The target is a DNA-binding transcriptional regulator of the MarR family from Micrococcales, possibly just one domain of the full protein. Its site is mostly helical, with hydrophobic side chains bordered by charged ones.

Target sequence: MRKAATMMERHADAVVARATGVSLGQYMVLSVVHARTGPVTQQAIADRLGLTKGTVSRLLDGARRAGHAETAPSETSRRERVVTLTPAGRAVVDAADVAMLGSEMATFAMREPALAATMVEGLHALIASLEEAD

The starting design was a 67-residue minibinder that met this site with two helices: SRKRLKRKLLRFILSFVHFLVRIAKNILKNKKGKGELSKETEEKIEKLYKEAKEAFEDVTKLLKKEE

Structure prediction before any mutation:
């Protein structure tokens, strides 16, 4: 499982970087914001991805320098910063999503969707088992 | 430390499931209802998306709890 996940991460990073020039980490952060219709806090991104707020902040600094994201103070909390995508940031996520349709993972999912679903069901059961071991 | 190893495993599971969520969503967005997929395949991809999304939510909760 860990070896397979590492191979998928390397492949996904190569696919995303070749198509867009952004790293997998940046793509993951931007995609969380892309999926929301309103402002997204850095803490919400961190929670969603299982990352520290510091890691998310560093990735967002890179995205801001690249012109893909903006941050601003929250209207409801002066201590929180909210994140939005620029038009360029939205375009980068869209391009990466399209590039991922040509990935080996997408090919597998389209050829063997029942097997892919069975793999996810097995992972879901493993996650539940790890949760109970608490 | 066992706690660090558990977190590393959960992060790898998260990455794996995250990719499947994105892939299934984009297959449906770009190919559903356009005659490119059989109805049976569309239904299976929708099931994959639902299951992957649920697994993603569960692993995310577990990672936050481990902080």
């Amino acid at each position: 499982m860990r070896k397979a996940a590492t191979m998928m991460e390397r492949h996904a990073d190569a696919v995303v970087a070749r198509a867009t020039g952004v790293s997998l980490g940046q793509y993951m952060v931007l995609s969380v914001v892309h999926a929301r219709t309103g402002p997204v806090t850095q803490q919400a991104i961190a929670d969603r991805l299982g990352l520290t707020k510091g890691t998310v902040s560093r990735l967002l600094d890179g995205a801001r320098r690249a012109g893909h994201a903006e941050t601003a103070p929250s209207e409801t909390s002066r201590r929180e910063r909210v994140v939005t995508l620029t038009p360029a940031g939205r375009a980068v996520v869209d391009a990466a999503d399209v590039a991922m349709l040509g990935s080996e993972m997408a090919t597998f999912a389209m050829r063997e969707p029942a097997l892919a679903a069975t793999m996810v069901e097995g992972l879901h059961a493993l996650i539940a088992s790890l949760e109970e071991a608490d | 430390s066992r706690k660090r190893l558990k977190r590393k495993l959960l992060r790898f599971i998260l990455s794996f499931v995250h990719f499947l969520v994105r892939i299934a969503k984009n297959i449906l967005k770009n190919k559903k209802g356009k005659g490119e997929l059989s109805k049976e395949t569309e239904e299976k991809i929708e099931k994959l998306y639902k299951e992957a999304k649920e697994a993603f939510e569960d692993v995310t909760k577990l990672l936050k709890k481990e902080e």

All structures and effects on binding described here were predicted by computer, not measured in a laboratory. Each candidate was made from the best design so far, the incumbent, and compared with it.

The first candidate combined S15R and K44Q, and the calculation favored it. On the binder's first helix, Ser15 had hydrogen-bonded to target Glu9, whereas arginine formed a salt bridge with it and lay against target Met28. On the second helix, Gln44 kept the lysine's contacts with target Pro113 and Ala114. The arginine seemed the likelier contributor, though neither swap was tested alone. This pair became the incumbent.

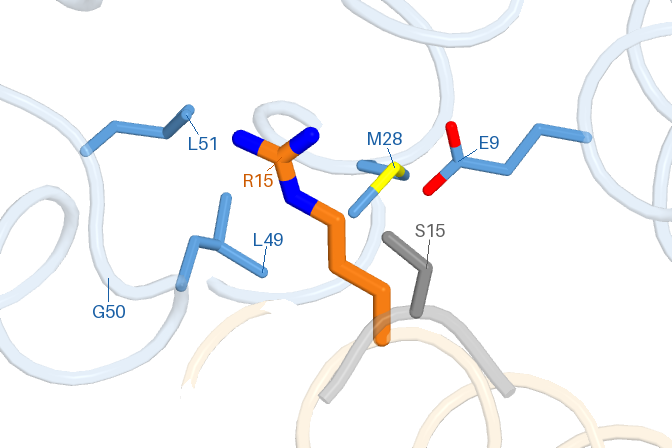
S15R near target Glu9, Met28 and Leu49, with the old side chain gray, the new one orange and target residues blue. In every panel, a dashed line is a polar contact in that particular model; the text counts only contacts that most of the models share.

R22V with L62R left the prediction about level, so the incumbent stayed. Binder Arg22 had engaged target Tyr27 and Ser31 and formed a salt bridge with Asp97, while valine only grazed the site. On the second helix, Arg62 traded the leucine's contact with target Leu130 for Ile127 and made a salt bridge with Glu131. A gain there may have offset the loss at position 22.

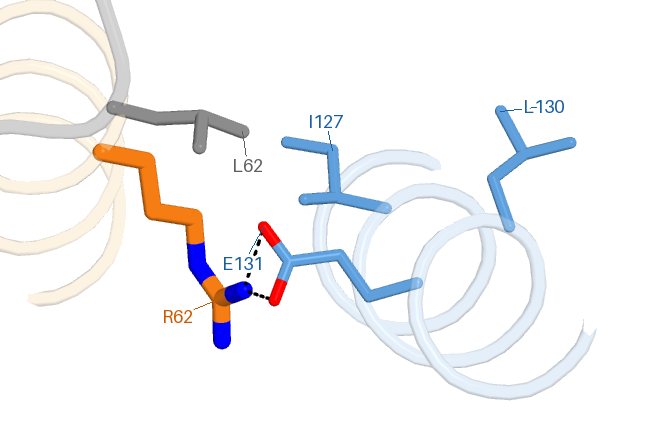
L62R with target Ile127, Leu130 and Glu131.

R22A, tried alone, was disfavored. Alanine made no lasting contact with the target, giving up the hydrogen bond to Tyr27 and the salt bridge to Asp97. This suggested that the arginine's reach and charge were useful, and it was retained.

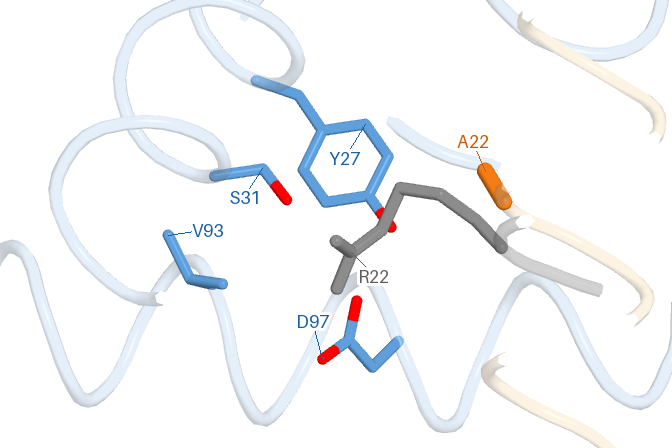
R22A with target Tyr27, Ser31 and Asp97.

The calculation also disfavored N26Y with K31L, both on the first helix. Tyr26 added target Val98 to the asparagine's contacts with Asp97 and Leu101. However, Leu31 only brushed target Met110, against which the lysine had rested, and binder Asn30 lost target Leu101. Either swap could have been responsible, and both were dropped.

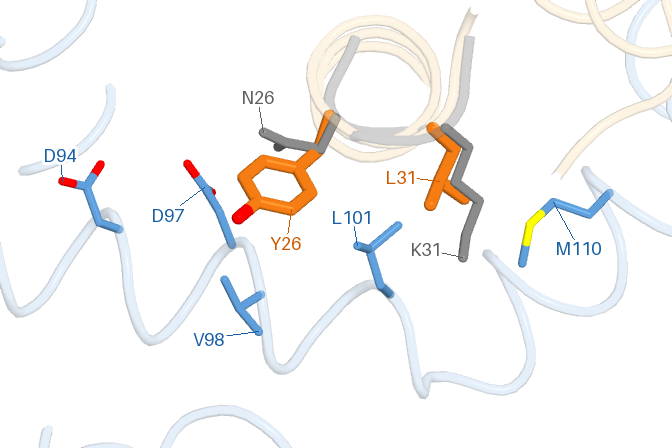
N26Y and K31L with target Asp97, Val98, Leu101 and Met110.

V59R made no appreciable difference and was not kept. On the second helix, arginine preserved the valine's contact with target Ile127 and added a salt bridge to Glu131. Other contacts came and went, including a lost hydrogen bond from binder Arg22 to target Tyr27, which may have cancelled any benefit.

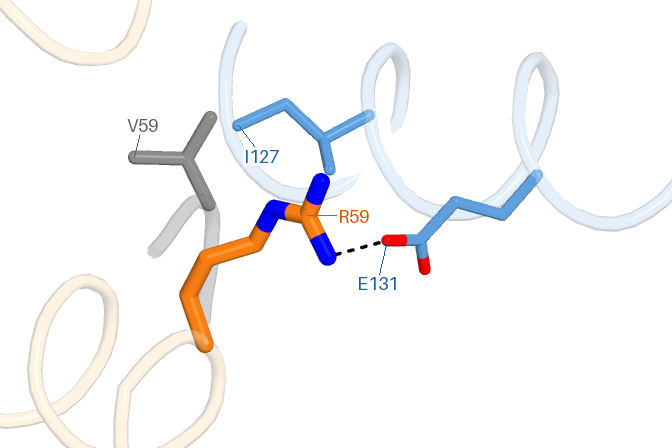
V59R with target Ile127 and Glu131, the old binder laid onto the new pose.

Next came R11H with A55D, which the calculation disfavored. On the first helix, His11 hydrogen-bonded to the backbone of target Gly50, which the arginine had scarcely reached. On the second, Asp55 added a hydrogen bond to the alanine's contact with target His124 and also met Ile127. Yet binder Asp58 lost its packing against His124, and binder Lys64 lost its salt bridge to target Asp47. A charge beside hydrophobic Ile127 may also have been costly. The incumbent stood.

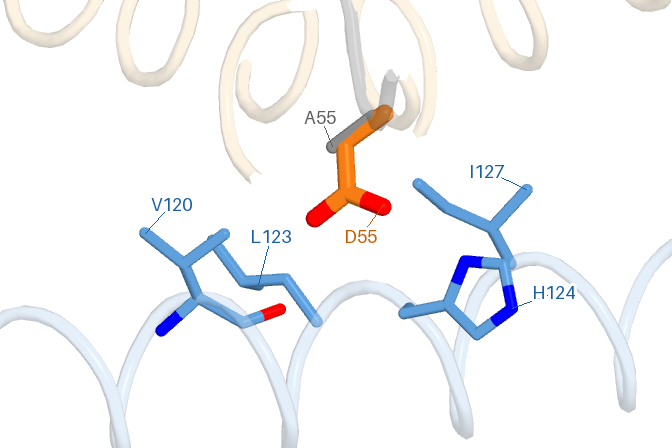
A55D with target Val120, His124 and Ile127.

L10I with A52F was strongly disfavored and discarded. Binder Leu10 and Ala52, one on each helix, had only skimmed target Leu130 and Val120, respectively. The new complex could not be placed with confidence, so its contacts offered no explanation. Phenylalanine might have crowded a space suited to alanine, but the isoleucine could not be ruled out.

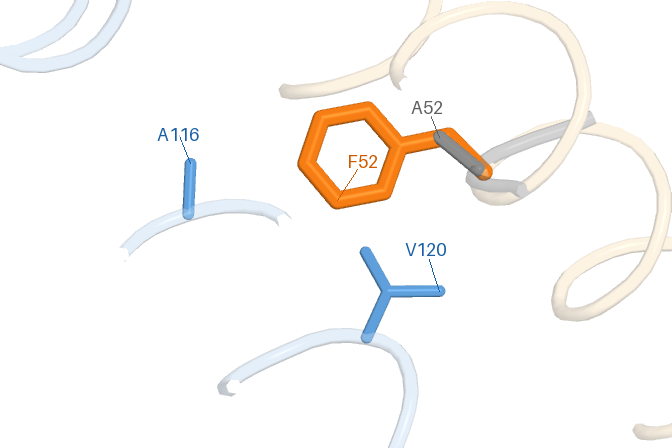
A52F with target Ala116 and Val120.

H18F was favored and became the incumbent. The histidine, on the first helix, had lain against target Met28, and phenylalanine held that contact while adding Leu49. A nonpolar ring plausibly suited these two hydrophobic side chains better than a polar one, even though binder Arg22 lost its hydrogen bond to target Tyr27.

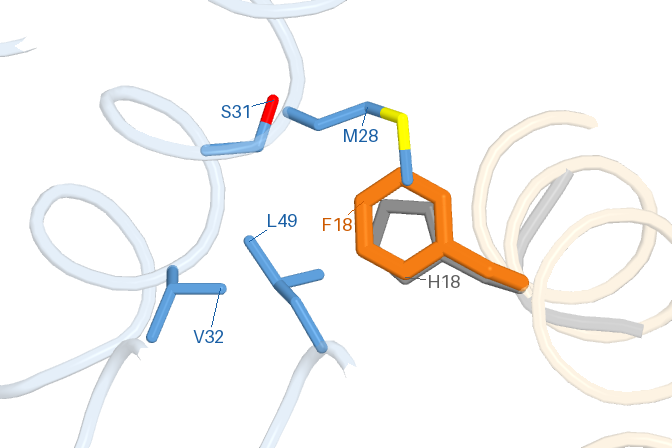
H18F with target Met28, Val32 and Leu49.

The calculation was essentially indifferent to E57D. On the second helix, the shorter aspartate made the same salt bridge to target Arg48, suggesting that either acid could serve. Glutamate stayed.

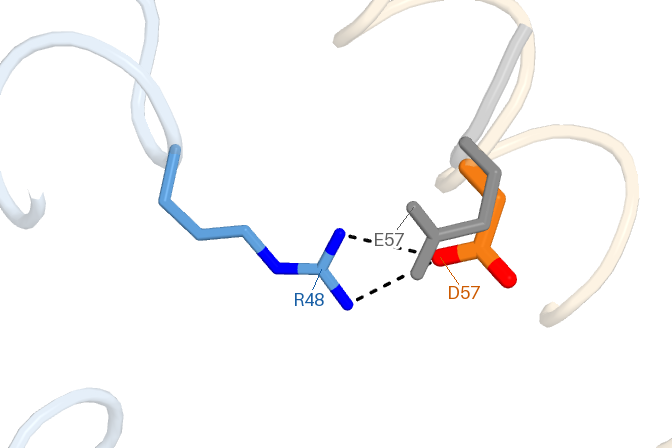
E57D with target Arg48.

F18V was disfavored. Valine barely reached target Met28 and Leu49, where the ring had been seated, and binder Phe19 also lost Met28. Taken with the histidine result, this implied that position 18 needed size as well as nonpolar character, and Phe18 remained.

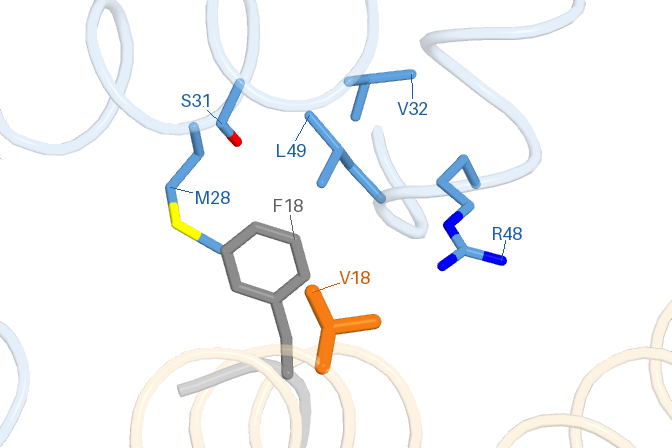
F18V with target Met28, Arg48 and Leu49.

With F19I, the prediction hardly moved. Binder Phe19 had contacted target Leu24 and Met28, while isoleucine settled against Met8 instead. This hydrophobic pocket apparently accepted more than one shape, but the swap was not adopted.

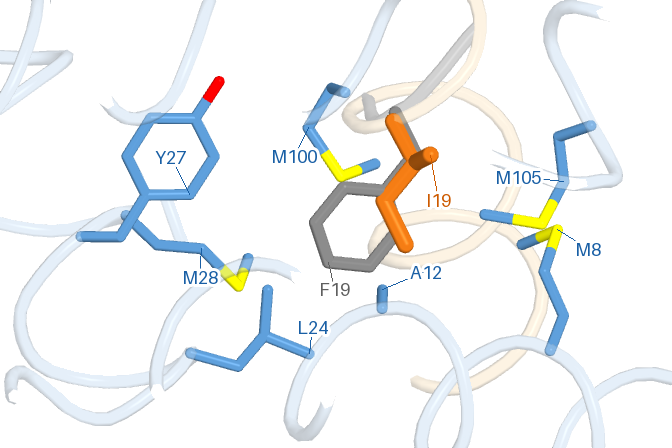
F19I with target Met8, Leu24 and Met28.

L14I was disfavored, leaving the incumbent in place. Both side chains touched target Leu49 from the first helix, so the local contacts did not explain the result. Farther away, binder Ile27 lost target Leu101 and binder Asp58 lost its packing against target His124. Isoleucine branches closer to the backbone and may have subtly shifted the fit.

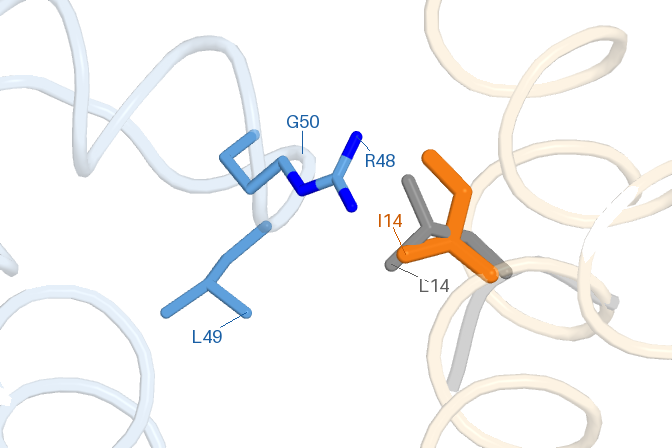
L14I with target Arg48, Leu49 and Gly50.

The calculation favored E51K, which was carried forward. On the second helix, Glu51 had placed a negative charge beside target Glu121, and lysine replaced that pairing with a salt bridge. Binder Lys47 lost its own bridge to Glu121, so relief of repulsion may have mattered more than the new bond. Binder Phe19 also gained contact with target Met105.

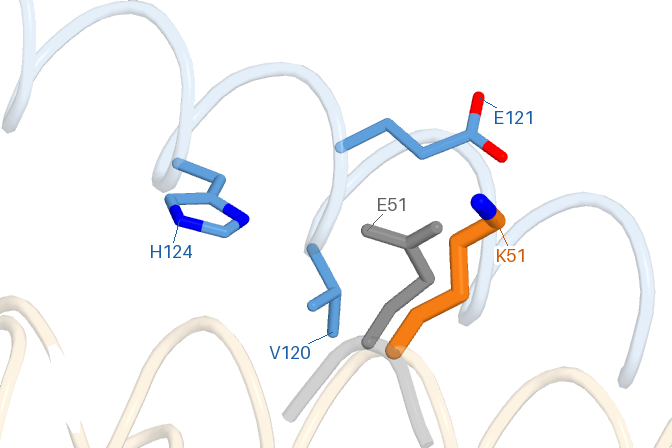
E51K with target Val120, Glu121 and His124.

K8R came out about even and was set aside. Like the lysine, arginine held a positive charge on the first helix near target Arg2, leaving the likely repulsion unresolved. Binder Lys51 also lost its salt bridge to target Glu121, without a clear penalty.

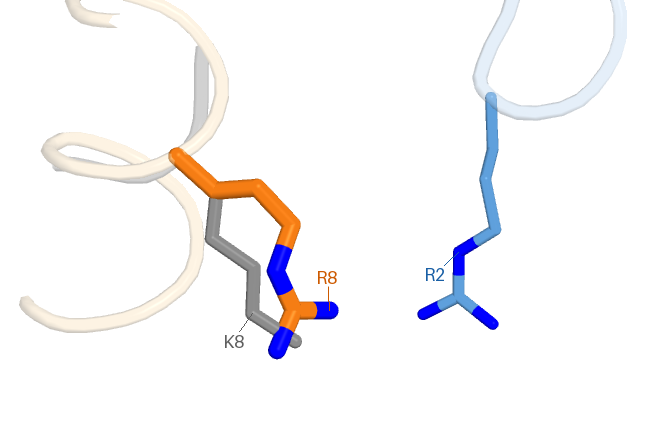
K8R with target Arg2.

N26T with E54D was favored and took over as the incumbent. Thr26 touched target Asp97 and Leu101 just as asparagine had, and Asp54, on the second helix, remained as marginal to target His124 as glutamate. Binder Leu20 gained target Met105, while binder Phe19 and Arg22 shed some contacts. These changes did not clearly explain the improvement or single out either swap.

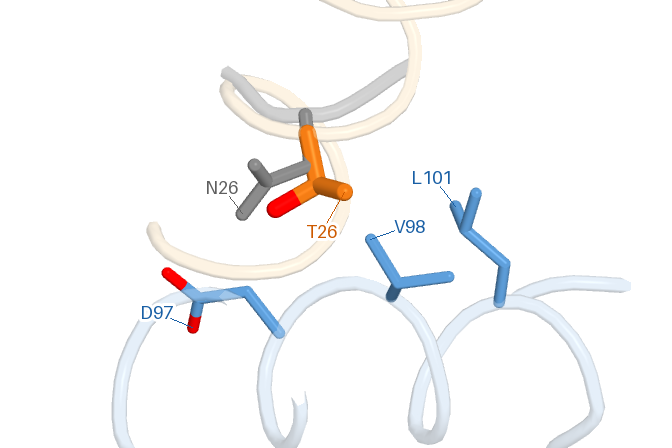
N26T with target Asp97, Val98 and Leu101.

Pairing K8R with K25R produced no clear change, and neither was kept. Binder Arg8 again sat near the like charge of target Arg2. Arg25, also on the first helix, just reached target Asp97, where the lysine had made no stable contact. Both swaps preserved charge and seemed to add little.

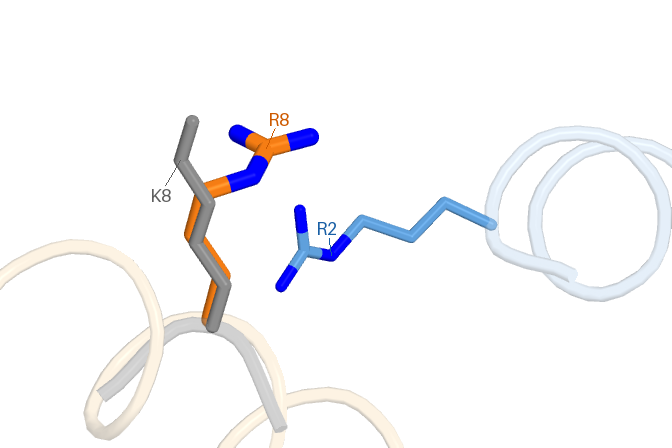
K8R, from the paired swap, with target Arg2.

The best design overall carried S15R, H18F, N26T, K44Q, E51K and E54D. The calculation strongly favored it over the start and modelled its interface with confidence.

Final sequence: SRKRLKRKLLRFILRFVFFLVRIAKTILKNKKGKGELSKETEEQIEKLYKKAKDAFEDVTKLLKKEE

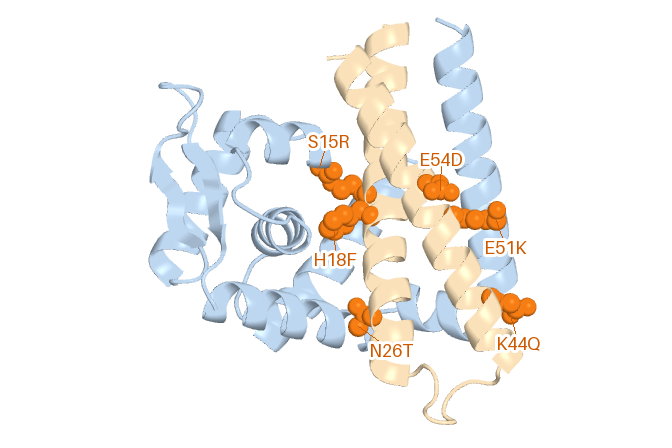
The final complex, with the target pale blue, the binder pale orange and side chains that differ from the start as orange spheres.

For this target, the predictions favored a hydrophobic face on the binder's first helix. Binder Phe12, Ile13, Phe16, Phe19, Ile23 and Ile27 covered a surface including target Met1, Met8, Met105, Met110 and Leu123, though only position 19 was varied, and it tolerated isoleucine. Position 18 did best with a large nonpolar ring against target Met28 and Leu49, and position 14 preferred leucine to isoleucine. On the second helix, binder Leu48, Val59 and Leu62 extended the packing to target Ala117, Ile127 and Leu130.

Around this core, the favored design matched charges: binder Arg15 with target Glu9, binder Arg22 with target Asp97, binder Lys51 with target Glu121, and an acid at binder position 57 with target Arg48. The predictions argued against small side chains at binder positions 18 and 22 and against an acid facing target Glu121. Tyr26, Asp55 and Phe52 in the binder warranted caution, although each was disfavored only alongside another swap. An added salt bridge or hydrogen bond did not by itself ensure better predicted binding, so each swap was best judged across the whole interface.